A helical minibinder against a jacalin-like lectin domain

Our starting design is a 78-residue minibinder that rests two helices, and the loop between them, against the strands and nearby loops of a jacalin-like lectin domain protein from Mycena albidolilacea. Every structure here is computed, and the binding outcomes come from assessing those predicted interfaces, not from measurement.

The target sequence: MTLHGGNGGEPFDDGTGGSVRPRLSAIIVRYGWRLDFIQCQYDDGTFTQGHGGEGGQEQVFQLLPDEHIVSISGRSADEVDGIQFTTNTGRQSPYFGGSGGNAFVDPAPQGMRLYSFRGRSAARVDALAPNWV

The starting binder: MRELAKAILGLVDVTTPEEMEQILKQLMRQFTLEQSEELYRAMIEEIEALAARGKMRPALAEILKKVAARAYEERLRQ

This is the structural model for those sequences.
Amino acid sequence: MTLHGGNGGEPFDDGTGGSVRPRLSAIIVRYGWRLDFIQCQYDDGTFTQGHGGEGGQEQVFQLLPDEHIVSISGRSADEVDGIQFTTNTGRQSPYFGGSGGNAFVDPAPQGMRLYSFRGRSAARVDALAPNWV
Amino acid sequence: MRELAKAILGLVDVTTPEEMEQILKQLMRQFTLEQSEELYRAMIEEIEALAARGKMRPALAEILKKVAARAYEERLRQ
Repeated sequence: MTLHGGNGGEPFDDGTGGSVRPRLSAIIVRYGWRLDFIQCQYDDGTFTQGHGGEGGQEQVFQLLPDEHIVSISGRSADEVDGIQFTTNTGRQSPYFGGSGGNAFVDPAPQGMRLYSFRGRSAARVDALAPNWV
Repeated sequence: MRELAKAILGLVDVTTPEEMEQILKQLMRQFTLEQSEELYRAMIEEIEALAARGKMRPALAEILKKVAARAYEERLRQ
């Protein structure tokens, strides 16, 4: 249960859903030298709150219908420097961010998948951890 | 363990071999010996696959196979 990053910003926790969990369908990121923004989208058309700011460039990592995320990896220190996603089929997002900080790999427990994030944010993403379900 | 090996090796362009060794050691400390062996074998297979597809230079592939072996050897001593 490791939070990747530092102690800046304000805490957030998007939770693990209720008795009904829409399927995670995409992750929206903004990045430059750091991870600037992160937000989850679900297949019922809902979104988590966006976390971070308007800096960086935007990309959307779209999941295929039978895909779910089984690992997040990246680099972090005082903030999240970068992040990459790996799916159950071994498909990977681009690496979103820069090369500062220290490397981490955070695999899902067996049989679990990414649902949302918790962490800390302000103008950028100060810290991040996966909520596995 | 194939997806985890892919996740680790997905960082190759933004990590050093030394950083990869530490990631592997940290994960293997949390795993059983059987799980650590499975991860080691998955790393070797994925490194060889990347090299065969031209996605990894042969010299780097040899370095990373030794990195994986060192991490696994350390786990065996625990």

Along the binder's first helix, E3 lies against target V70 and N88, L4 against P107, A7 against T86, I8 against V105, and L11 against S73 and Y95. Binder K6 leans on target G90 and makes a backbone hydrogen bond with Q92. In the loop, V14 touches target R75 and Y95 and has a backbone hydrogen bond with R75. From the second helix, E19 forms a salt bridge with that same arginine, I23 covers target A103 and V105, and L27 meets P107.

Substitutions are always in the binder. We compare each design with the working design, the best so far, which to begin with is this one.

We start with E3R/E19F, and it is predicted to bind far worse. The model finds no reliable placement for it, so there are no new contacts to inspect. Phenylalanine cannot keep the salt bridge to target R75, and arginine brings a long, charged chain to target V70 and N88. Either could be responsible.

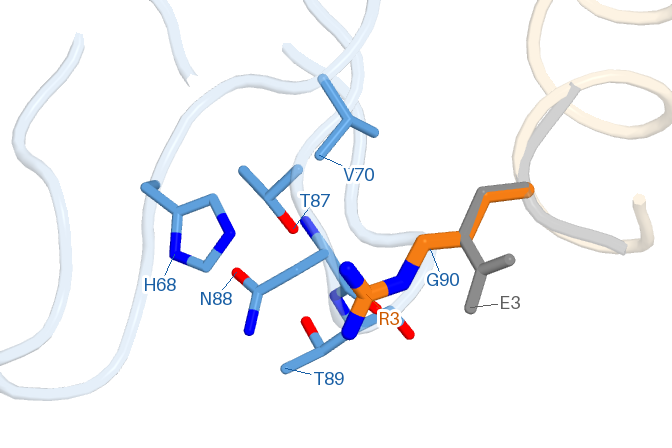
E3R laid onto the earlier design's pose near target V70 and N88, with the old side chain gray, the new one orange and target residues blue. These views use one predicted model apiece and draw its polar contacts as dashes; the text follows the consensus of the predictions, so the two can differ.

Next comes L27I, which is predicted to stabilize the complex. The leucine in the second helix sat against target P107, whereas isoleucine only brushes V105, and binder A7 loses its packing against T86. Isoleucine is just as hydrophobic but branches nearer the backbone, which may alter how the helices settle, though the contacts do not explain the gain. This becomes the working design.

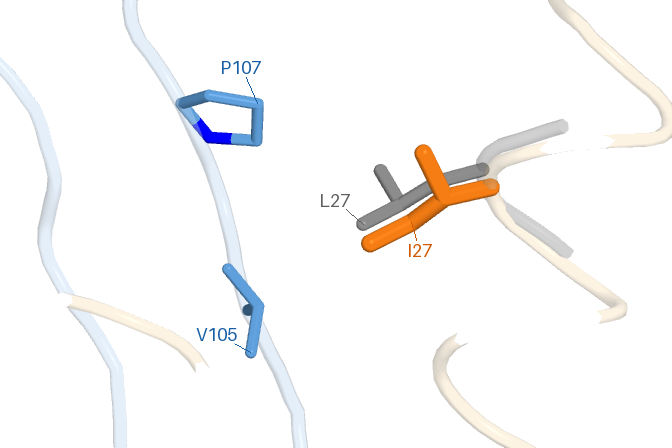
L27I beside target V105 and P107.

With K25R, the modelled interaction is about as strong as before. Neither side chain at this second-helix position keeps in contact with the target, and the positive charge is preserved. We keep the lysine.

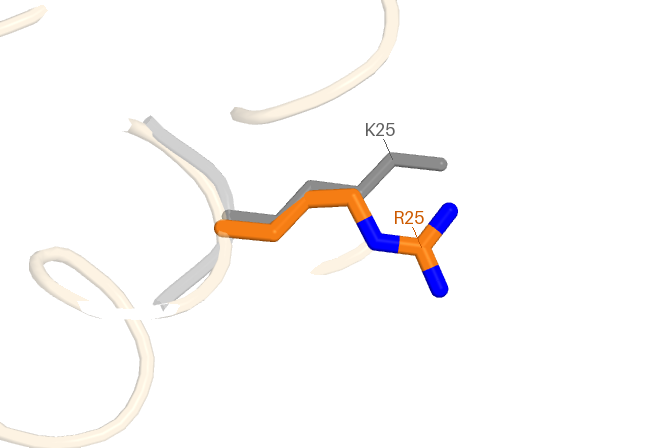
K25R, with no target residue close enough to be drawn.

L4V leaves predicted binding essentially unchanged. The shorter valine only grazes target P107, where leucine rested fully, while binder I27 settles against V105. One hydrophobic contact may be making up for another. L4 stays.

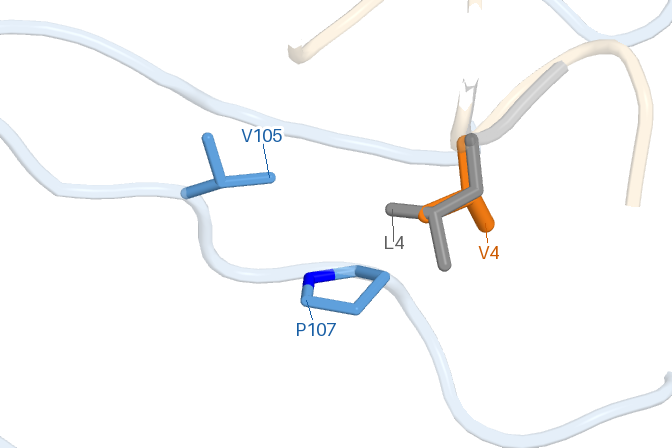
L4V near target V105 and P107.

Now take I63A, which is expected to be a much weaker binder. This isoleucine is in the fourth helix and has no lasting contact with the target, yet the alanine version cannot be placed with confidence. Removing hydrophobic bulk might affect the binder's own packing in this sequence, but the interface offers no explanation.

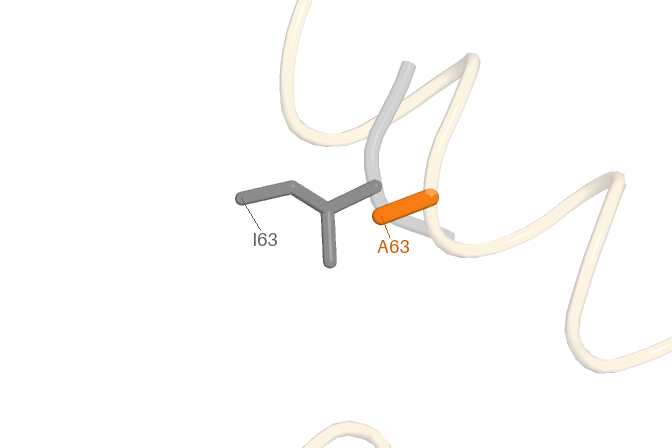
I63A, with no target residue within drawing range.

For V14I/I23L, the modelled interaction gets weaker. In the loop, I14 keeps valine's contacts with target R75 and Y95, including the backbone hydrogen bond, and also reaches S99. In the second helix, L23 adds target F104 to A103 and V105. So touching more of the target does not guarantee a better prediction, and this pair cannot tell us which substitution carries the cost.

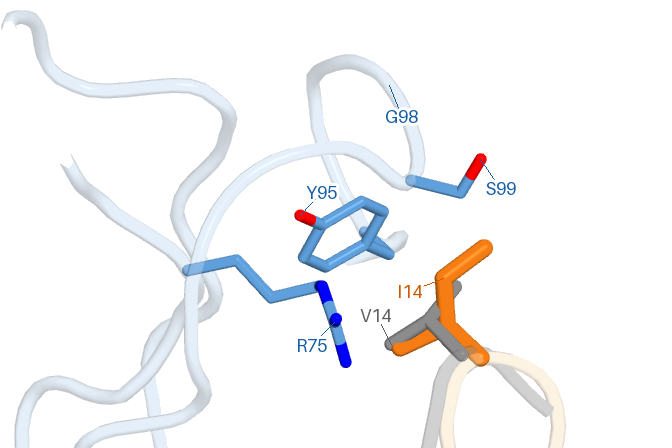
V14I among target R75, Y95 and S99.

G10Q/E19Q is predicted to destabilize the complex severely, and no dependable bound arrangement emerges. G10, in the first helix, lay just within reach of target Q84 and Q92, where a glutamine might not have room. Q19 has roughly the shape of glutamate but lacks the charge that paired with target R75. Both explanations are plausible.

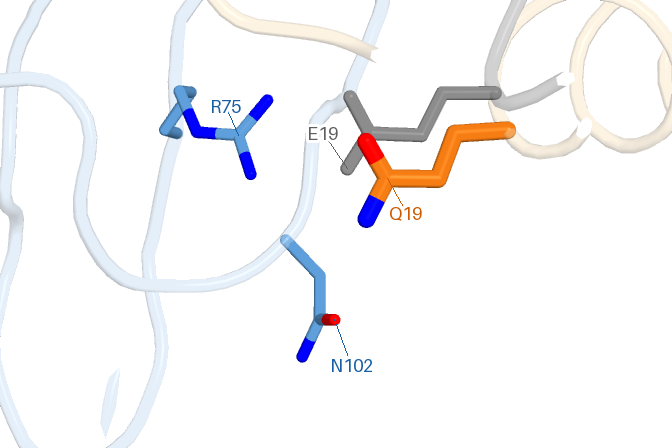
E19Q laid onto the earlier design's pose, near target R75 and N102.

We turn to E3L/F31Y, which is predicted to bind better. Leucine lies against target V70 and N88 just as glutamate did, but a nonpolar side chain probably suits the valine better than a carboxylate does. Position 31, in a loop, stays off the target with either ring. Binder G10 also gains a backbone hydrogen bond with target Q84. This design alone cannot divide the credit, and both substitutions enter the working design.

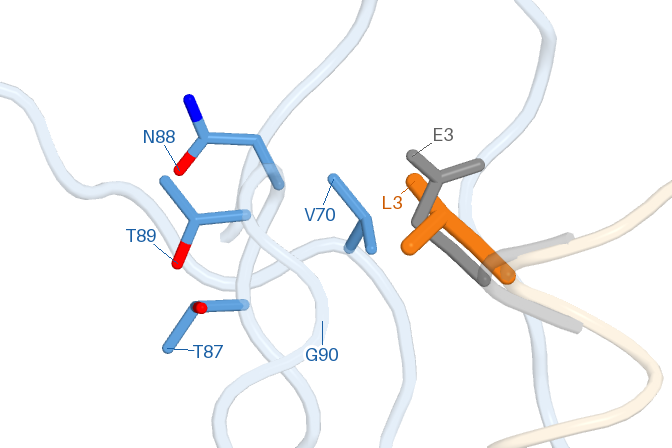
E3L against target V70 and N88.

With L4Y/K6Y, the modelled interaction gets much weaker. Y4 keeps leucine's contact with target P107 and extends to V105. Y6 keeps both the contact with G90 and the backbone hydrogen bond with Q92. The first helix may accommodate these bulky rings poorly, or the lysine's charge may matter, but the contacts themselves show no loss.

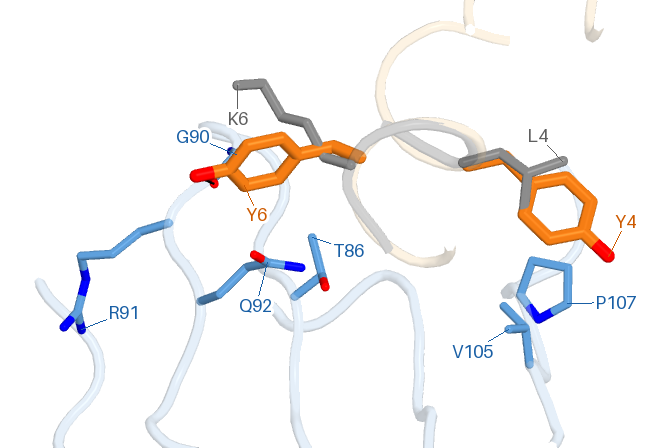
K6Y and L4Y with target G90, Q92, V105 and P107.

K25R returns on the updated working design, and predicted binding holds level. Once more, neither lysine nor arginine engages the target, and we leave K25 in place.

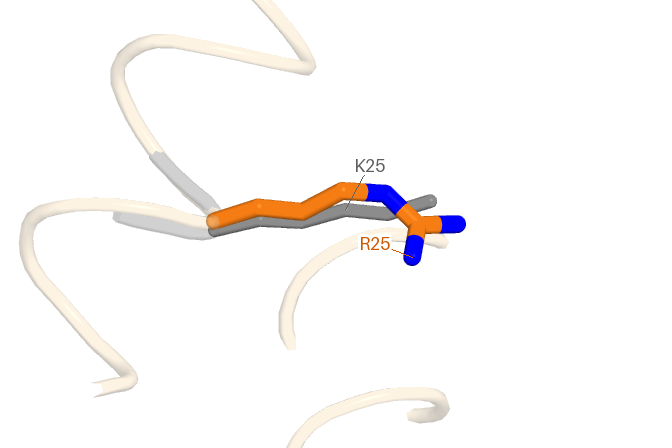
K25R, with no target residue near enough to show.

R2E is expected to bind about as well as the working design. It reverses a charge at the start of the first helix, but neither residue has a persistent target contact, which probably explains the tolerance. R2 stays.

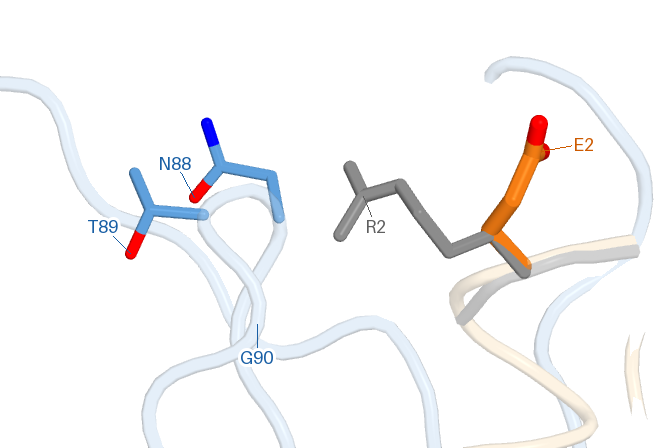
R2E in the vicinity of target N88, T89 and G90.

Combining L4V/K25R makes no appreciable difference to the modelled interaction. Valine again draws back from target P107, binder I27 again closes onto V105, and R25 stays clear of the interface. Two neutral substitutions remain neutral together, and we adopt neither.

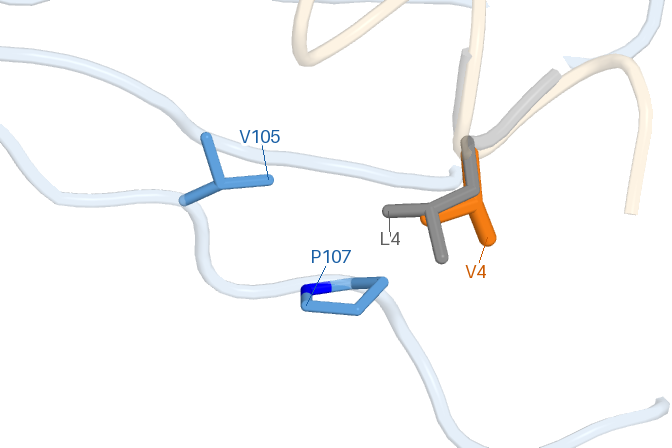
L4V next to target V105 and P107.

L3Q/A7I is predicted to bind far worse, with no trustworthy position on the target. Glutamine puts a polar amide where leucine met target V70 and N88. The alanine at position 7 was lightly touching target S71, S73, Q84, T86, Q92 and V105. With neighbors on so many sides, a branched isoleucine may not fit, although we cannot separate that from the loss of leucine.

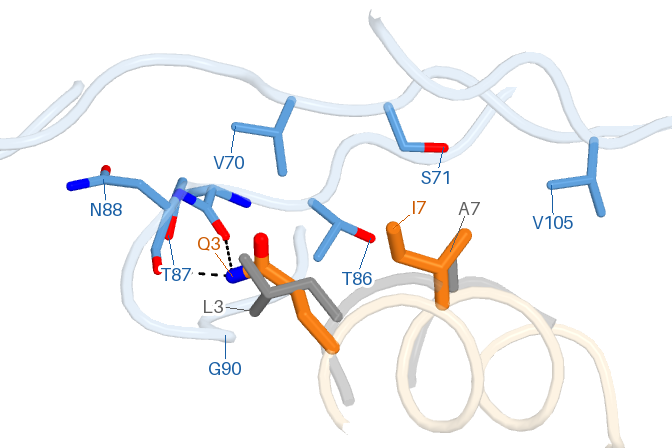
L3Q and A7I amid target V70, S71, T86, N88 and V105.

Consider L11M/E19Q, expected to be a much weaker binder. Methionine keeps leucine's contacts with target S73 and Y95 and adds G74, while Q19 holds R75 by a hydrogen bond in place of the salt bridge. Binder A7 regains target T86, but K6 comes off G90, G10 loses its hydrogen bond with Q84, and V14 no longer rests against R75. Every design that replaces E19 has fared badly, suggesting that its charge matters, though each also carried another substitution.

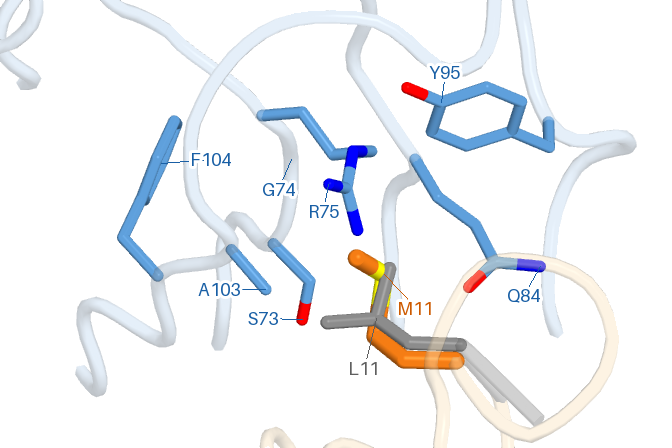
L11M with target S73, G74 and Y95.

The pair K6R/I23A is predicted to destabilize the complex. Arginine preserves lysine's contacts, adds a hydrogen bond to the backbone of target G90, and lies against Q92. Meanwhile alanine at position 23 falls short of the target, where isoleucine reached A103. Losing that hydrophobic contact may outweigh what the arginine adds, but neither substitution is tested alone.

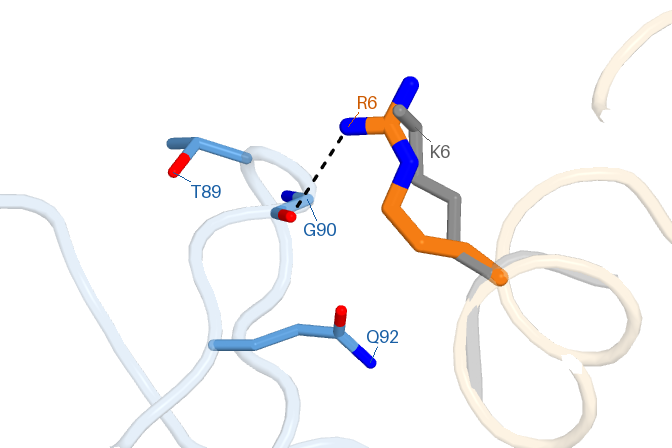
K6R beside target T89, G90 and Q92.

With I23L/I63A, the modelled interaction gets stronger. In the working design I23 rested only on target A103, whereas L23 spreads across A103, F104 and V105. Binder L11 also picks up target G74, and A63 remains away from the interface. Leucine's broader coverage of this nonpolar stretch is a plausible benefit. Yet I63A alone, and I23L alongside V14I, were both predicted to weaken an earlier working design, so the effects seem to depend on the surrounding sequence. We carry both forward.

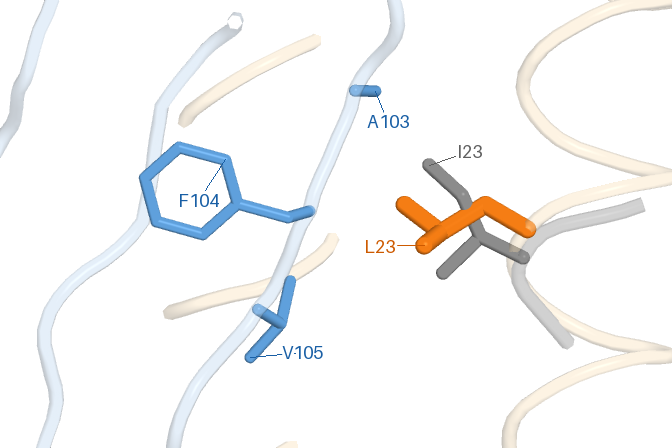
I23L over target A103, F104 and V105.

K6T/A7Y is predicted to destabilize the complex greatly. Threonine gives up lysine's contact with target G90 and the backbone hydrogen bond with Q92, which it now only skims. Tyrosine reaches target V70, S71, T86 and P107, but the backbone hydrogen bond that A7 had formed with S73 is gone. Binder L3 also loses N88, L11 loses G74, and V14 loses its packing on R75. Such scattered losses suggest that the ring may prop the helix away, though the shorter residue at position 6 could contribute.

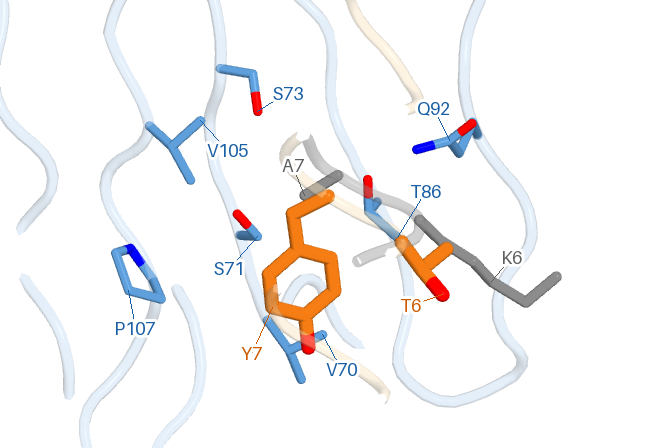
A7Y and K6T with target V70, S71, S73, T86, Q92 and P107.

L3E restores the original glutamate, and the result is expected to be a weaker binder. E3 still meets target V70 but not N88, and binder A7 loses its backbone hydrogen bond with S73. Here position 3 changes by itself, so we have direct support for leucine over glutamate, probably because a charge sits poorly against the valine. L3 stays.

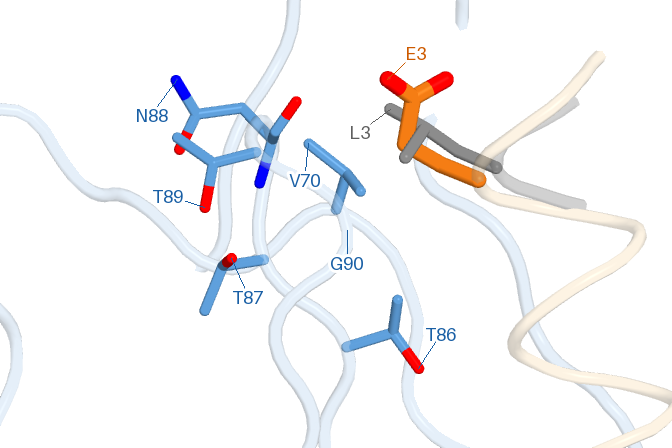
L3E near target V70, T86 and N88.

For I8F/G10F, the modelled interaction gets far weaker, and the binder finds no convincing place on the target. I8 had rested on target V105, and G10 had sat close to Q84 and Q92. Large rings at these inward positions of the first helix could crowd the interface, but we cannot assign the effect to either one.

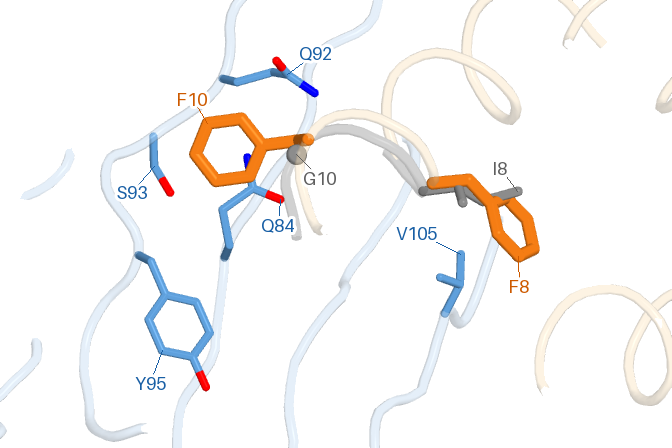
G10F and I8F with target Q84, Q92, Y95 and V105.

The best design overall is therefore the one reached with I23L/I63A. Relative to the start it carries E3L/I23L/L27I/F31Y/I63A. It is predicted to bind far better than the starting design, and its interface is modelled with confidence.

Its sequence: MRLLAKAILGLVDVTTPEEMEQLLKQIMRQYTLEQSEELYRAMIEEIEALAARGKMRPALAEALKKVAARAYEERLRQ

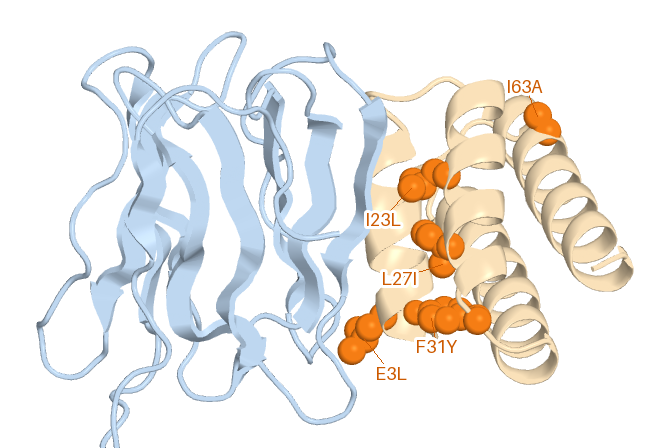
The whole final complex, with the target pale blue, the binder pale orange and the side chains that differ from the start as orange spheres.

So what does this target want from a binder? The predictions favor medium-sized aliphatic side chains along its strands: binder L3 on target V70 and N88, L4 on P107, I8 on V105, L11 on S73, G74 and Y95, L23 across A103, F104 and V105, and I27 on V105. The clearest individual preferences are leucine over glutamate at position 3 and isoleucine over leucine at position 27. Valine is tolerated at position 4.

Around that hydrophobic core, the favored designs keep a negative charge at binder position 19 for target R75, a valine at 14 against R75 and Y95 with its backbone hydrogen bond to R75, and a lysine at 6 by G90 and Q92. They also keep A7 and G10 small, which seems to let the first helix lie close enough for A7's backbone hydrogen bond with target S73. Binder positions 2 and 25, off the interface, tolerate the substitutions tried, while position 63 shows that a residue away from the target can still change the prediction.

The predictions argue against removing the charge at 19, shrinking 23 to alanine, enlarging 7 or 10, and adding aromatic rings along the contact face of the first helix. Those cautions all come from paired substitutions, so they are less certain for any single position. Above all, the modelled complex favors a close fit, and extra contacts alone do not deliver it.